# Side-chain swaps in a minibinder against a ubiquitin-like domain-containing protein

The target was a eukaryotic ubiquitin-like domain-containing protein.

Target sequence: MSPGRLRLRGGTLIKIRTLTGREIELDIDPSISFKHVKELIEEKEGIPPAQQRLLFSGKQMTDDKTVSDYKIEGGCTLHLILALRGGEFSAPDMEMSKRVNTPYGFDSFLNEGSSA

Starting binder sequence: SPEEDEEDRELARWLKMMVRILKRNAHKSPLIRRQYEFYKEVAEIRRKYIKEKKRRQALKSGHHHQ

Here is the predicted structure of the unmutated complex.
């Protein structure tokens, strides 16, 4: 028994899987909102919250709801996908083929993260 | 809700398009292959979510649909 490791007073360890293959681990209070979760991810990865979409088991998380609202347990993995500017999917998806070939914002963001 | 269902359809279309585009281009670089594998995983997880959501919806309607 490790008393020092039981400092999880509502703390929840979640993993954020990103498209670079990196997993971000967050030890968070499950009462915080996903807006706050996205701010934590920004501190670690430099990705503005407006560009972040978090999915848990395929369901998109809403900024106004909390980790506990979705009943997310410790050790769960969420997927972070990058949204288009403005956070919508309404843009013609056929144009994504061209962006994949030459998406400076997309590839540059993945390569360094320093050029923003 | 109708808004939630529309968002679900939009996300599904977007993921399908991303997977298709990345699969077609995966031979061009290891980075594109990694992106393909990532979005393929997300798309599969979402497919399971939609299947489970439909199962739960059928049970809640009270209809003997399974």
């Amino acid at each position: 028994m490790s008393p020092g490791r039981l400092r999880l007073r509502g703390g929840t360890l979640i993993k954020i899987r990103t498209l670079t293959g990196r997993e971000i681990e967050l030890d968070i209070d499950p009462s915080i909102s996903f807006k706050h979760v996205k701010e934590l991810i920004e501190e670690k990865e430099g990705i503005p919250p407006a560009q972040q979409r978090l999915l848990f088991s395929g369901k998109q998380m809403t900024d106004d709801k909390t980790v506990s609202d979705y009943k997310i347990e410790g050790g769960c993995t969420l997927h972070l996908i990058l949204a288009l500017r403005g956070g919508e999917f309404s843009a013609p998806d056929m144009e994504m083929s061209k962006r994949v070939n030459t998406p400076y914002g997309f590839d540059s963001f993945l390569n360094e993260g320093s050029s923003a | 809700s109708p808004e939630e269902d529309e968002e679900d359809r939009e996300l599904a279309r977007w993921l399908k398009m991303m997977v298709r585009i990345l699969k077609r281009n995966a031979h061009k670089s290891p980075l594109i292959r990694r992106q393909y594998e990532f979005y393929k995983e997300v798309a599969e997880i979402r497919r399971k979510y939609i299947k489970e959501k439909k199962r739960r919806q059928a049970l809640k309607s009270g209809h003997h649909h399974q």

Every structure and every verdict on binding here came from prediction, not measurement.

## Helix 2 and the target's strands

The predicted affinity of the F38L variant, set against the starting design, came out behind. On binder helix 2, F38 had rested against target R17, T18, L19, H79 and I81, whereas the leucine variant could not be placed reliably. Leucine is also hydrophobic, so the ring's size or flatness may have mattered.

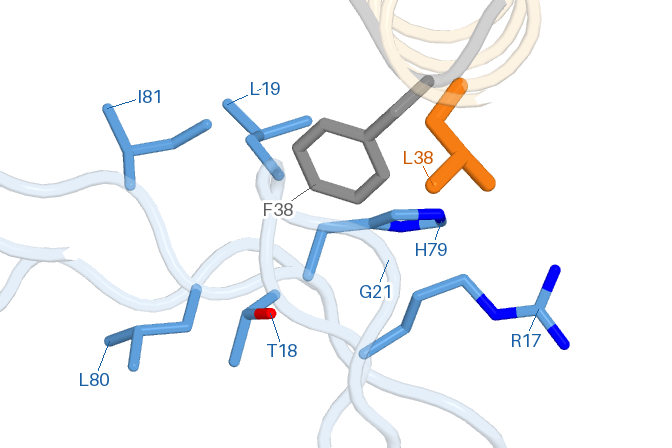
The F38L swap beside target R17, T18, L19, H79 and I81, with the old side chain gray, the new one orange and target residues blue. The close-ups each come from a single predicted structure, whose polar contacts are dashed; the text goes by what most predictions agree on, which may be fewer bonds.

F38H, E41Y and I45M together were predicted to impair binding severely. The swaps removed the phenyl ring, binder E41's salt bridge to target R17 and hydrogen bond to H79, and the isoleucine that had touched target S57. With no trustworthy pose and three simultaneous changes, none could be singled out. The starting design stayed.

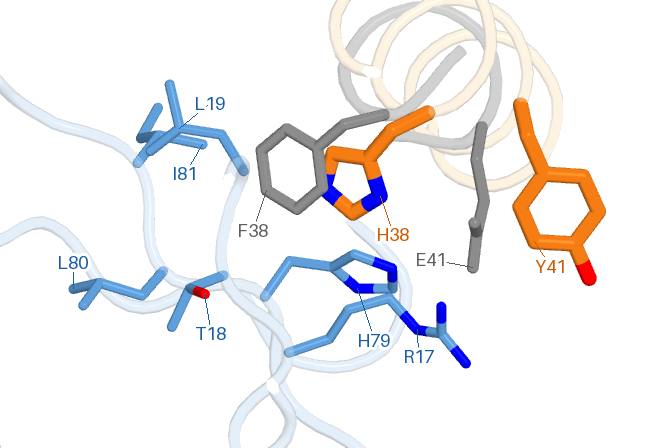
F38H and E41Y, laid onto the earlier design's pose, near target R17, T18, L19 and H79.

## Around the target's S57–Q60 loop

With R46V, predicted binding went up. Binder R46 had leaned on target G58 and hydrogen-bonded to its backbone; valine kept only the packing, while binder E10 gained contact with target F89. Glycine leaves the loop backbone exposed, and a compact side chain may have covered it at less cost than a long, flexible, charged one. R46V was carried forward.

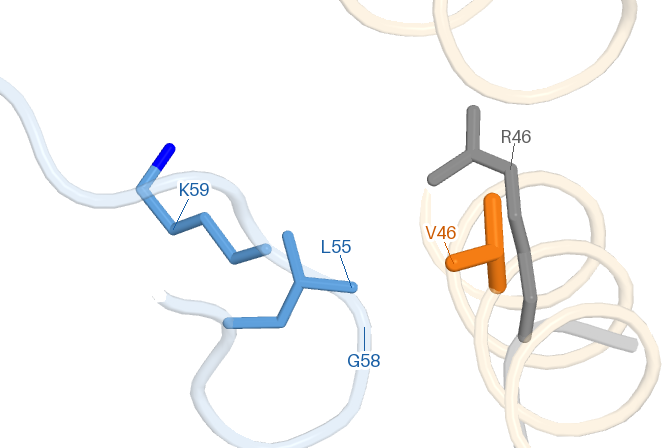
R46V next to target L55, G58 and K59.

Per the model, L11N with N25I and Y49T probably impaired recognition of the target by a wide margin. In the best design so far, binder L11 lay against target L55 and Q60, binder Y49 covered target G58 and K59 and hydrogen-bonded to the latter, and binder N25 had no lasting partner. The variant's placement was uncertain. Small polar residues at two packing positions were a plausible cause, and the swaps were dropped.

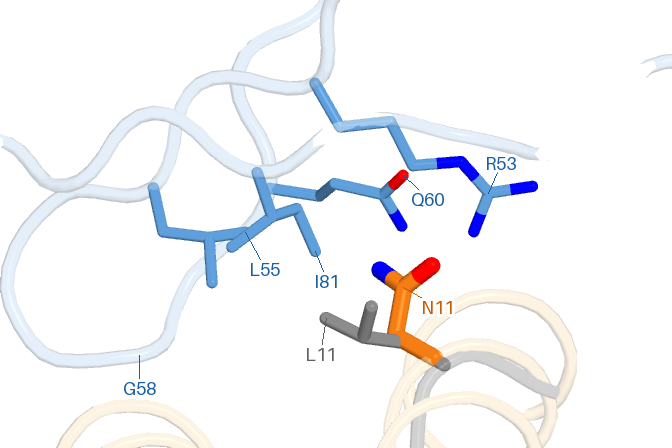
L11N, laid onto the earlier design's pose, near target R53, L55 and Q60.

Looked next at Y49E alone. Predicted call: greatly reduced binding. Glutamate still touched target G58 and K59, but lost the hydrogen bond to K59 and formed no salt bridge in its place. Binder E10 and M18 also lost contact with target F89 and F106, respectively. The loop seemed to prefer tyrosine's broad ring to a charge opposite its lysine, so Y49 stayed.

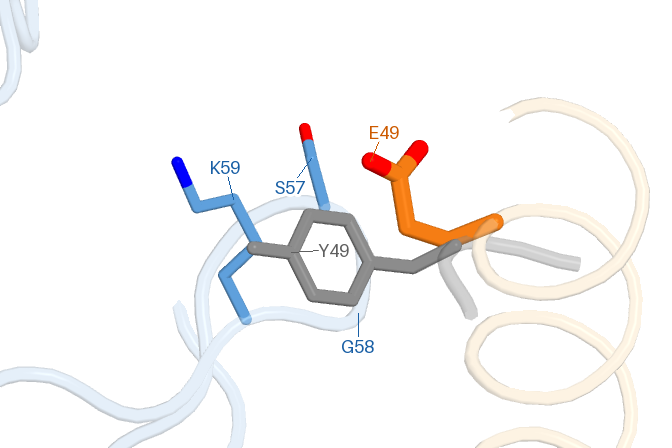
Y49E beside target S57, G58 and K59.

## Both helices along the strand surface

Variant W14Y, on binder helix 1: modelled affinity increased relative to the best design so far. Tryptophan had contacted target I81, L82 and F89. In a shifted pose, tyrosine lay against L82 and hydrogen-bonded to its backbone. Binder F38 gained target L80, while binder E10 and L11 parted from target F89 and Q60, respectively. Satisfying a backbone polar group may have outweighed the lost packing. W14Y was kept alongside R46V.

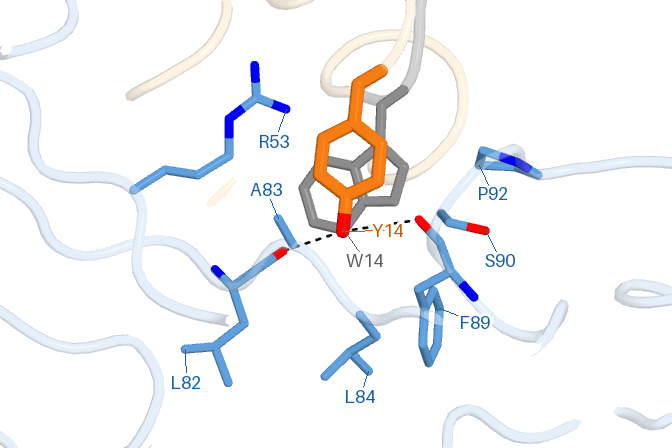
W14Y among target R53, L82, A83, L84 and F89.

The computed affinity of the F38Q variant fell behind that of the best design so far. Phenylalanine had spanned target R17 to L19 and H79 to I81, but glutamine reached only L19 and G21. The pose moved, and binder Q35 lost target L19. As with leucine, the result suggested that a flat ring was better at bridging these two stretches of the target. The swap was set aside.

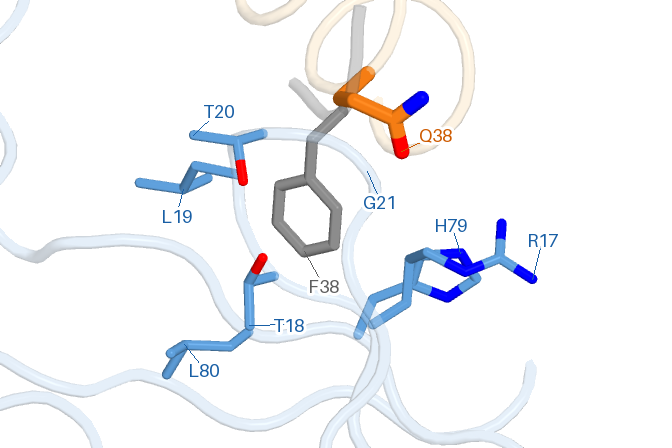
F38Q near target R17, T18, L19, G21 and H79.

Q35M, F38H and E44R together were predicted to improve binding. As the pose shifted, binder H38 retained packing with target R17, T18, L19 and H79 and added hydrogen bonds to the backbones of T18 and L80. Binder M35 settled on target T20, giving up glutamine's contact with L19 and hydrogen bond to the Y104 backbone. Binder position 44 had no consistent partner before or after, and binder Y39 lost target L19.

Histidine offers a flat ring that can both donate and accept hydrogen bonds, which made it an appealing explanation. However, it was never tried alone, and it had fared badly in the company of E41Y and I45M. All three new swaps were carried forward.

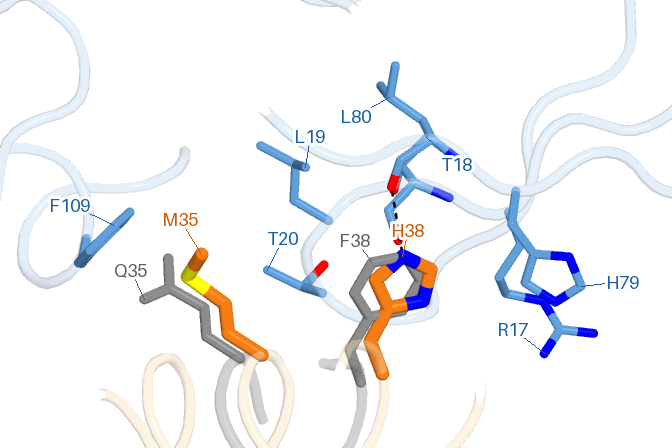
F38H and Q35M with target R17, T18, L19, T20, H79 and L80.

## The rim and the centre of the interface

Per the model, N25M probably left recognition of the target intact. Neither side chain engaged the target steadily from this spot on helix 1. Binder Y39 regained contact with target L19 to no evident benefit, and the swap was not kept.

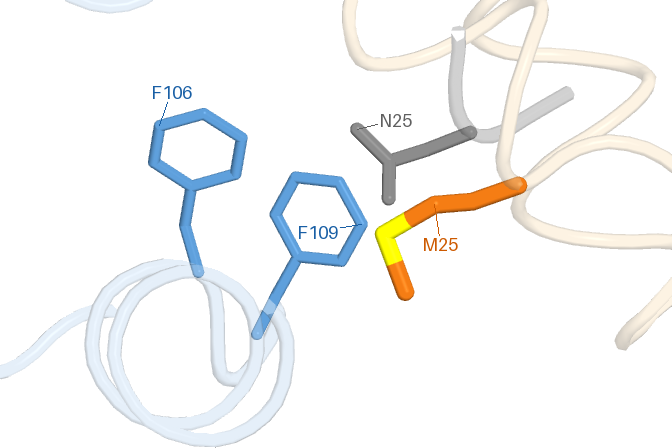
N25M with target F106 and F109.

Next came I21M, M35L and V42N together. Predicted call: much weaker binding. Binder V42 had nestled against target H79 and I81, binder M35 had touched target T20, and binder I21 had made no regular contact. No dependable pose emerged. Putting a polar amide into a packed site may have been costly, though the other swaps could not be cleared. None was retained.

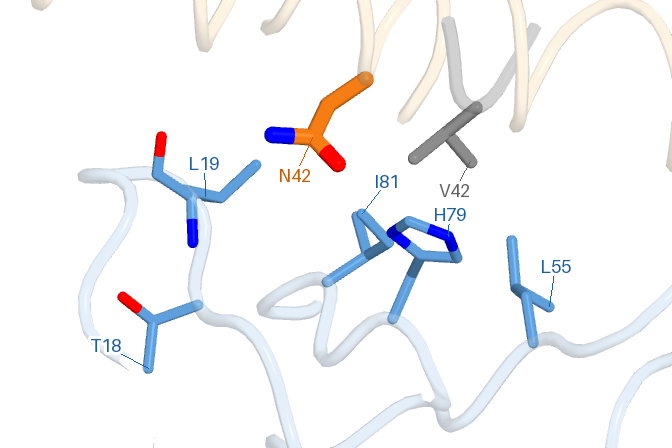
V42N near target L55, H79 and I81.

Variant L31F: expected affinity roughly matched the best design so far. Binder L31 had only grazed target T20, while phenylalanine, in an altered pose, pressed against both T20 and Y104. The contacts did not explain why the extra packing brought no gain. L31 stayed.

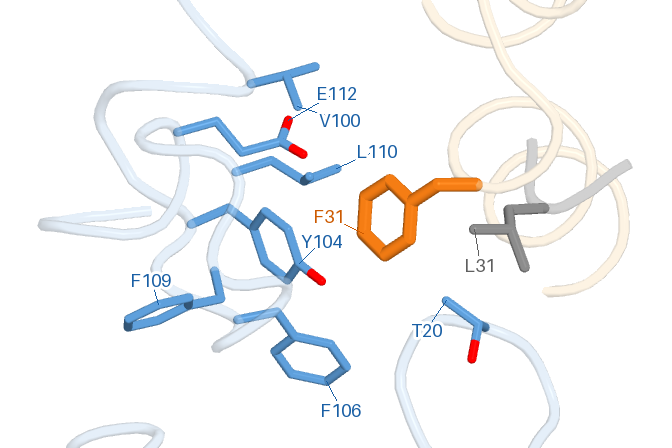
L31F among target T20, Y104, F106 and F109.

Set against the best design so far, the V42S variant came out behind in predicted affinity. Serine exchanged valine's packing against target H79 and I81 for a hydrogen bond to H79, and binder Y39 picked up target L19. The new bond apparently did not repay the lost nonpolar contact, in keeping with the variant that had carried asparagine here. V42 was retained.

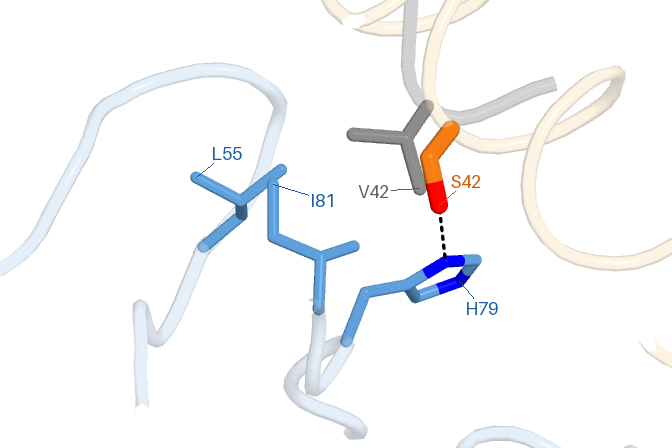
V42S beside target L55, H79 and I81.

H38R was predicted to impair binding sharply. Arginine kept the contact with target R17 and the bond to the T18 backbone, and it hydrogen-bonded to H79. It lost the packing against target T18, L19 and H79 and the bond to the L80 backbone. The pose shifted, bringing binder Y14, M18 and Y39 against target R53, L84 and L19, respectively. A long, positive side chain likely fitted poorly where a ring had lain, especially beside target R17. H38 stayed.

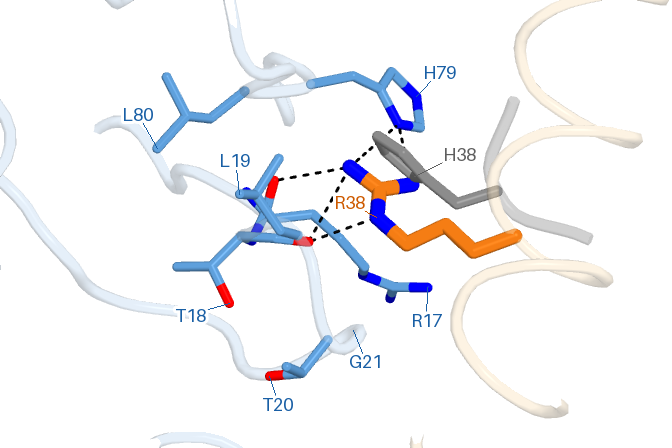
H38R near target R17, T18, L19, H79 and L80.

## Outer positions on the helices

With K16R, predicted binding stayed about where it was. Neither lysine nor arginine held a contact with the target, and the positive charge was conserved, so the interface had little reason to respond. The swap was not carried forward.

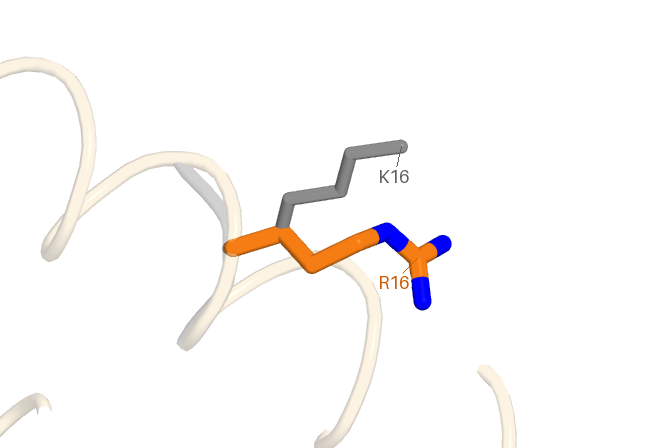
K16R, with the old binder laid onto the new pose and no target residue close enough to be drawn.

Per the model, I21L, L31P and R34G together probably left recognition much as it was. Binder position 21 still had no steady partner, and proline brushed target T20 as leucine had. Binder R34's packing against T20 gave way to glancing contacts between glycine and target L19, T20 and G21. Binder H38 gained target G21, and binder E10 lost a salt bridge to target R53. Proline and glycine often destabilize helices, so their tolerance suggested that this end of helix 2 contributed little. The best design so far was unchanged.

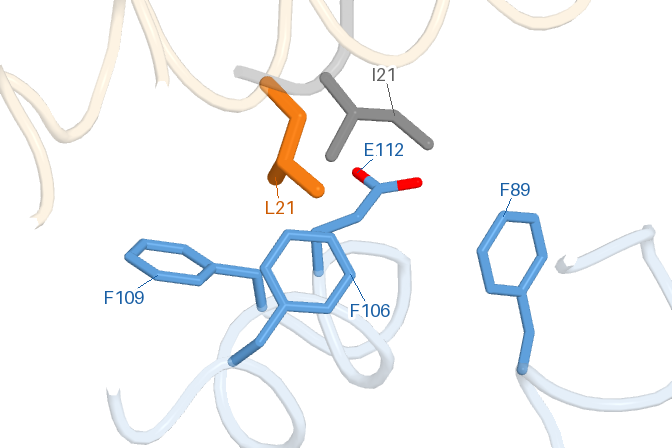
I21L with target F89, F106, F109 and E112.

## Helix 2 beside target I81 and L82

Looked at Y39H. Predicted call: little effect on binding. Histidine reproduced both tyrosine's packing against target I81 and its hydrogen bond to the L82 backbone, which likely explained the tie. Elsewhere, binder M18 gained target L84, binder H38 gained target T20 and G21, and binder Y49 lost target K59. Y39 was kept.

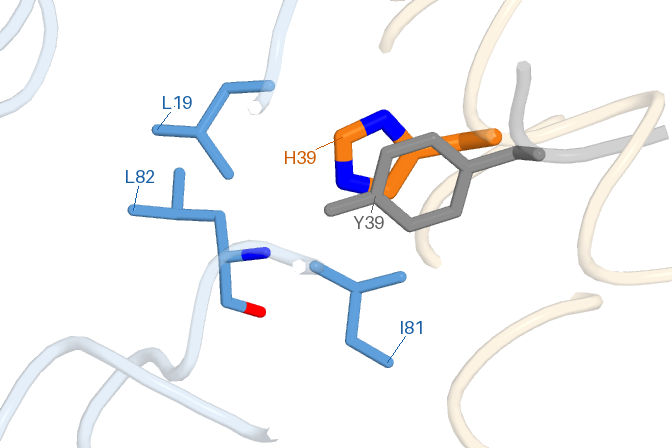
Y39H beside target L19, I81 and L82.

Variant I32R, H38T and Y39V: computed affinity decreased relative to the best design so far. Binder I32 had rested on target F109, whereas arginine only skimmed L110 and E112. Binder T38 and V39 each contacted just target L19, and their predecessors' hydrogen bonds to the T18, L80 and L82 backbones were gone. In the shifted pose, binder Y14 reached target R53 and A83, and binder M18 reached target I81. Losing both rings and their bonds was a likely cause, although no swap was isolated. The variant was dropped.

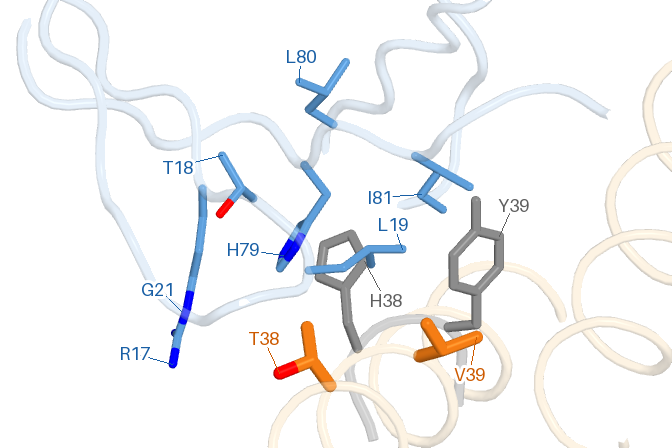
H38T and Y39V near target T18, L19, H79, L80 and I81.

## The interface as a whole

The best design overall carried W14Y, Q35M, F38H, E44R and R46V. It was predicted to bind far better than the starting design, and its interface was modelled with confidence.

Final binder sequence: SPEEDEEDRELARYLKMMVRILKRNAHKSPLIRRMYEHYKEVARIVRKYIKEKKRRQALKSGHHHQ

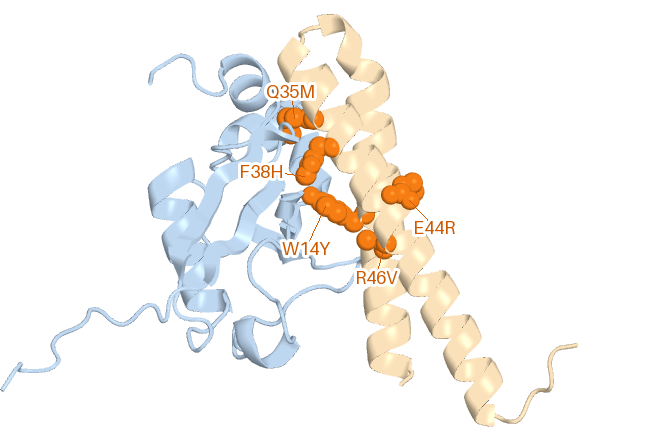
The whole final complex, with the target pale blue, the binder pale orange and the side chains that differ from the start shown as orange spheres.

The predictions favored a binder that covered the target's strands with rings able to hydrogen-bond to the backbone. Binder Y14 bonded to target L82 and L84, and either tyrosine or histidine at binder position 39 covered target I81 while bonding to L82. Binder position 38 did best with a flat ring between target R17–L19 and H79; histidine there also bonded to T18 and L80, though its benefit was seen only in combination.

Around these rings, the predictions favored compact nonpolar side chains, with binder V42 against target H79 and I81 and binder V46 against target G58, as well as a tyrosine at binder position 49 over target G58 and K59. Binder L11 and L15 added packing against target L55 and I81, respectively, but neither was tested alone. The swaps tried at binder positions 16 and 31, and N25M, made little difference.

The choices to avoid, by these predictions, were side chains without a ring at binder position 38, especially arginine, small polar ones at 42, and glutamate at 49. A new hydrogen bond or a nearby opposite charge did not appear to make up for a poorer fit at those positions.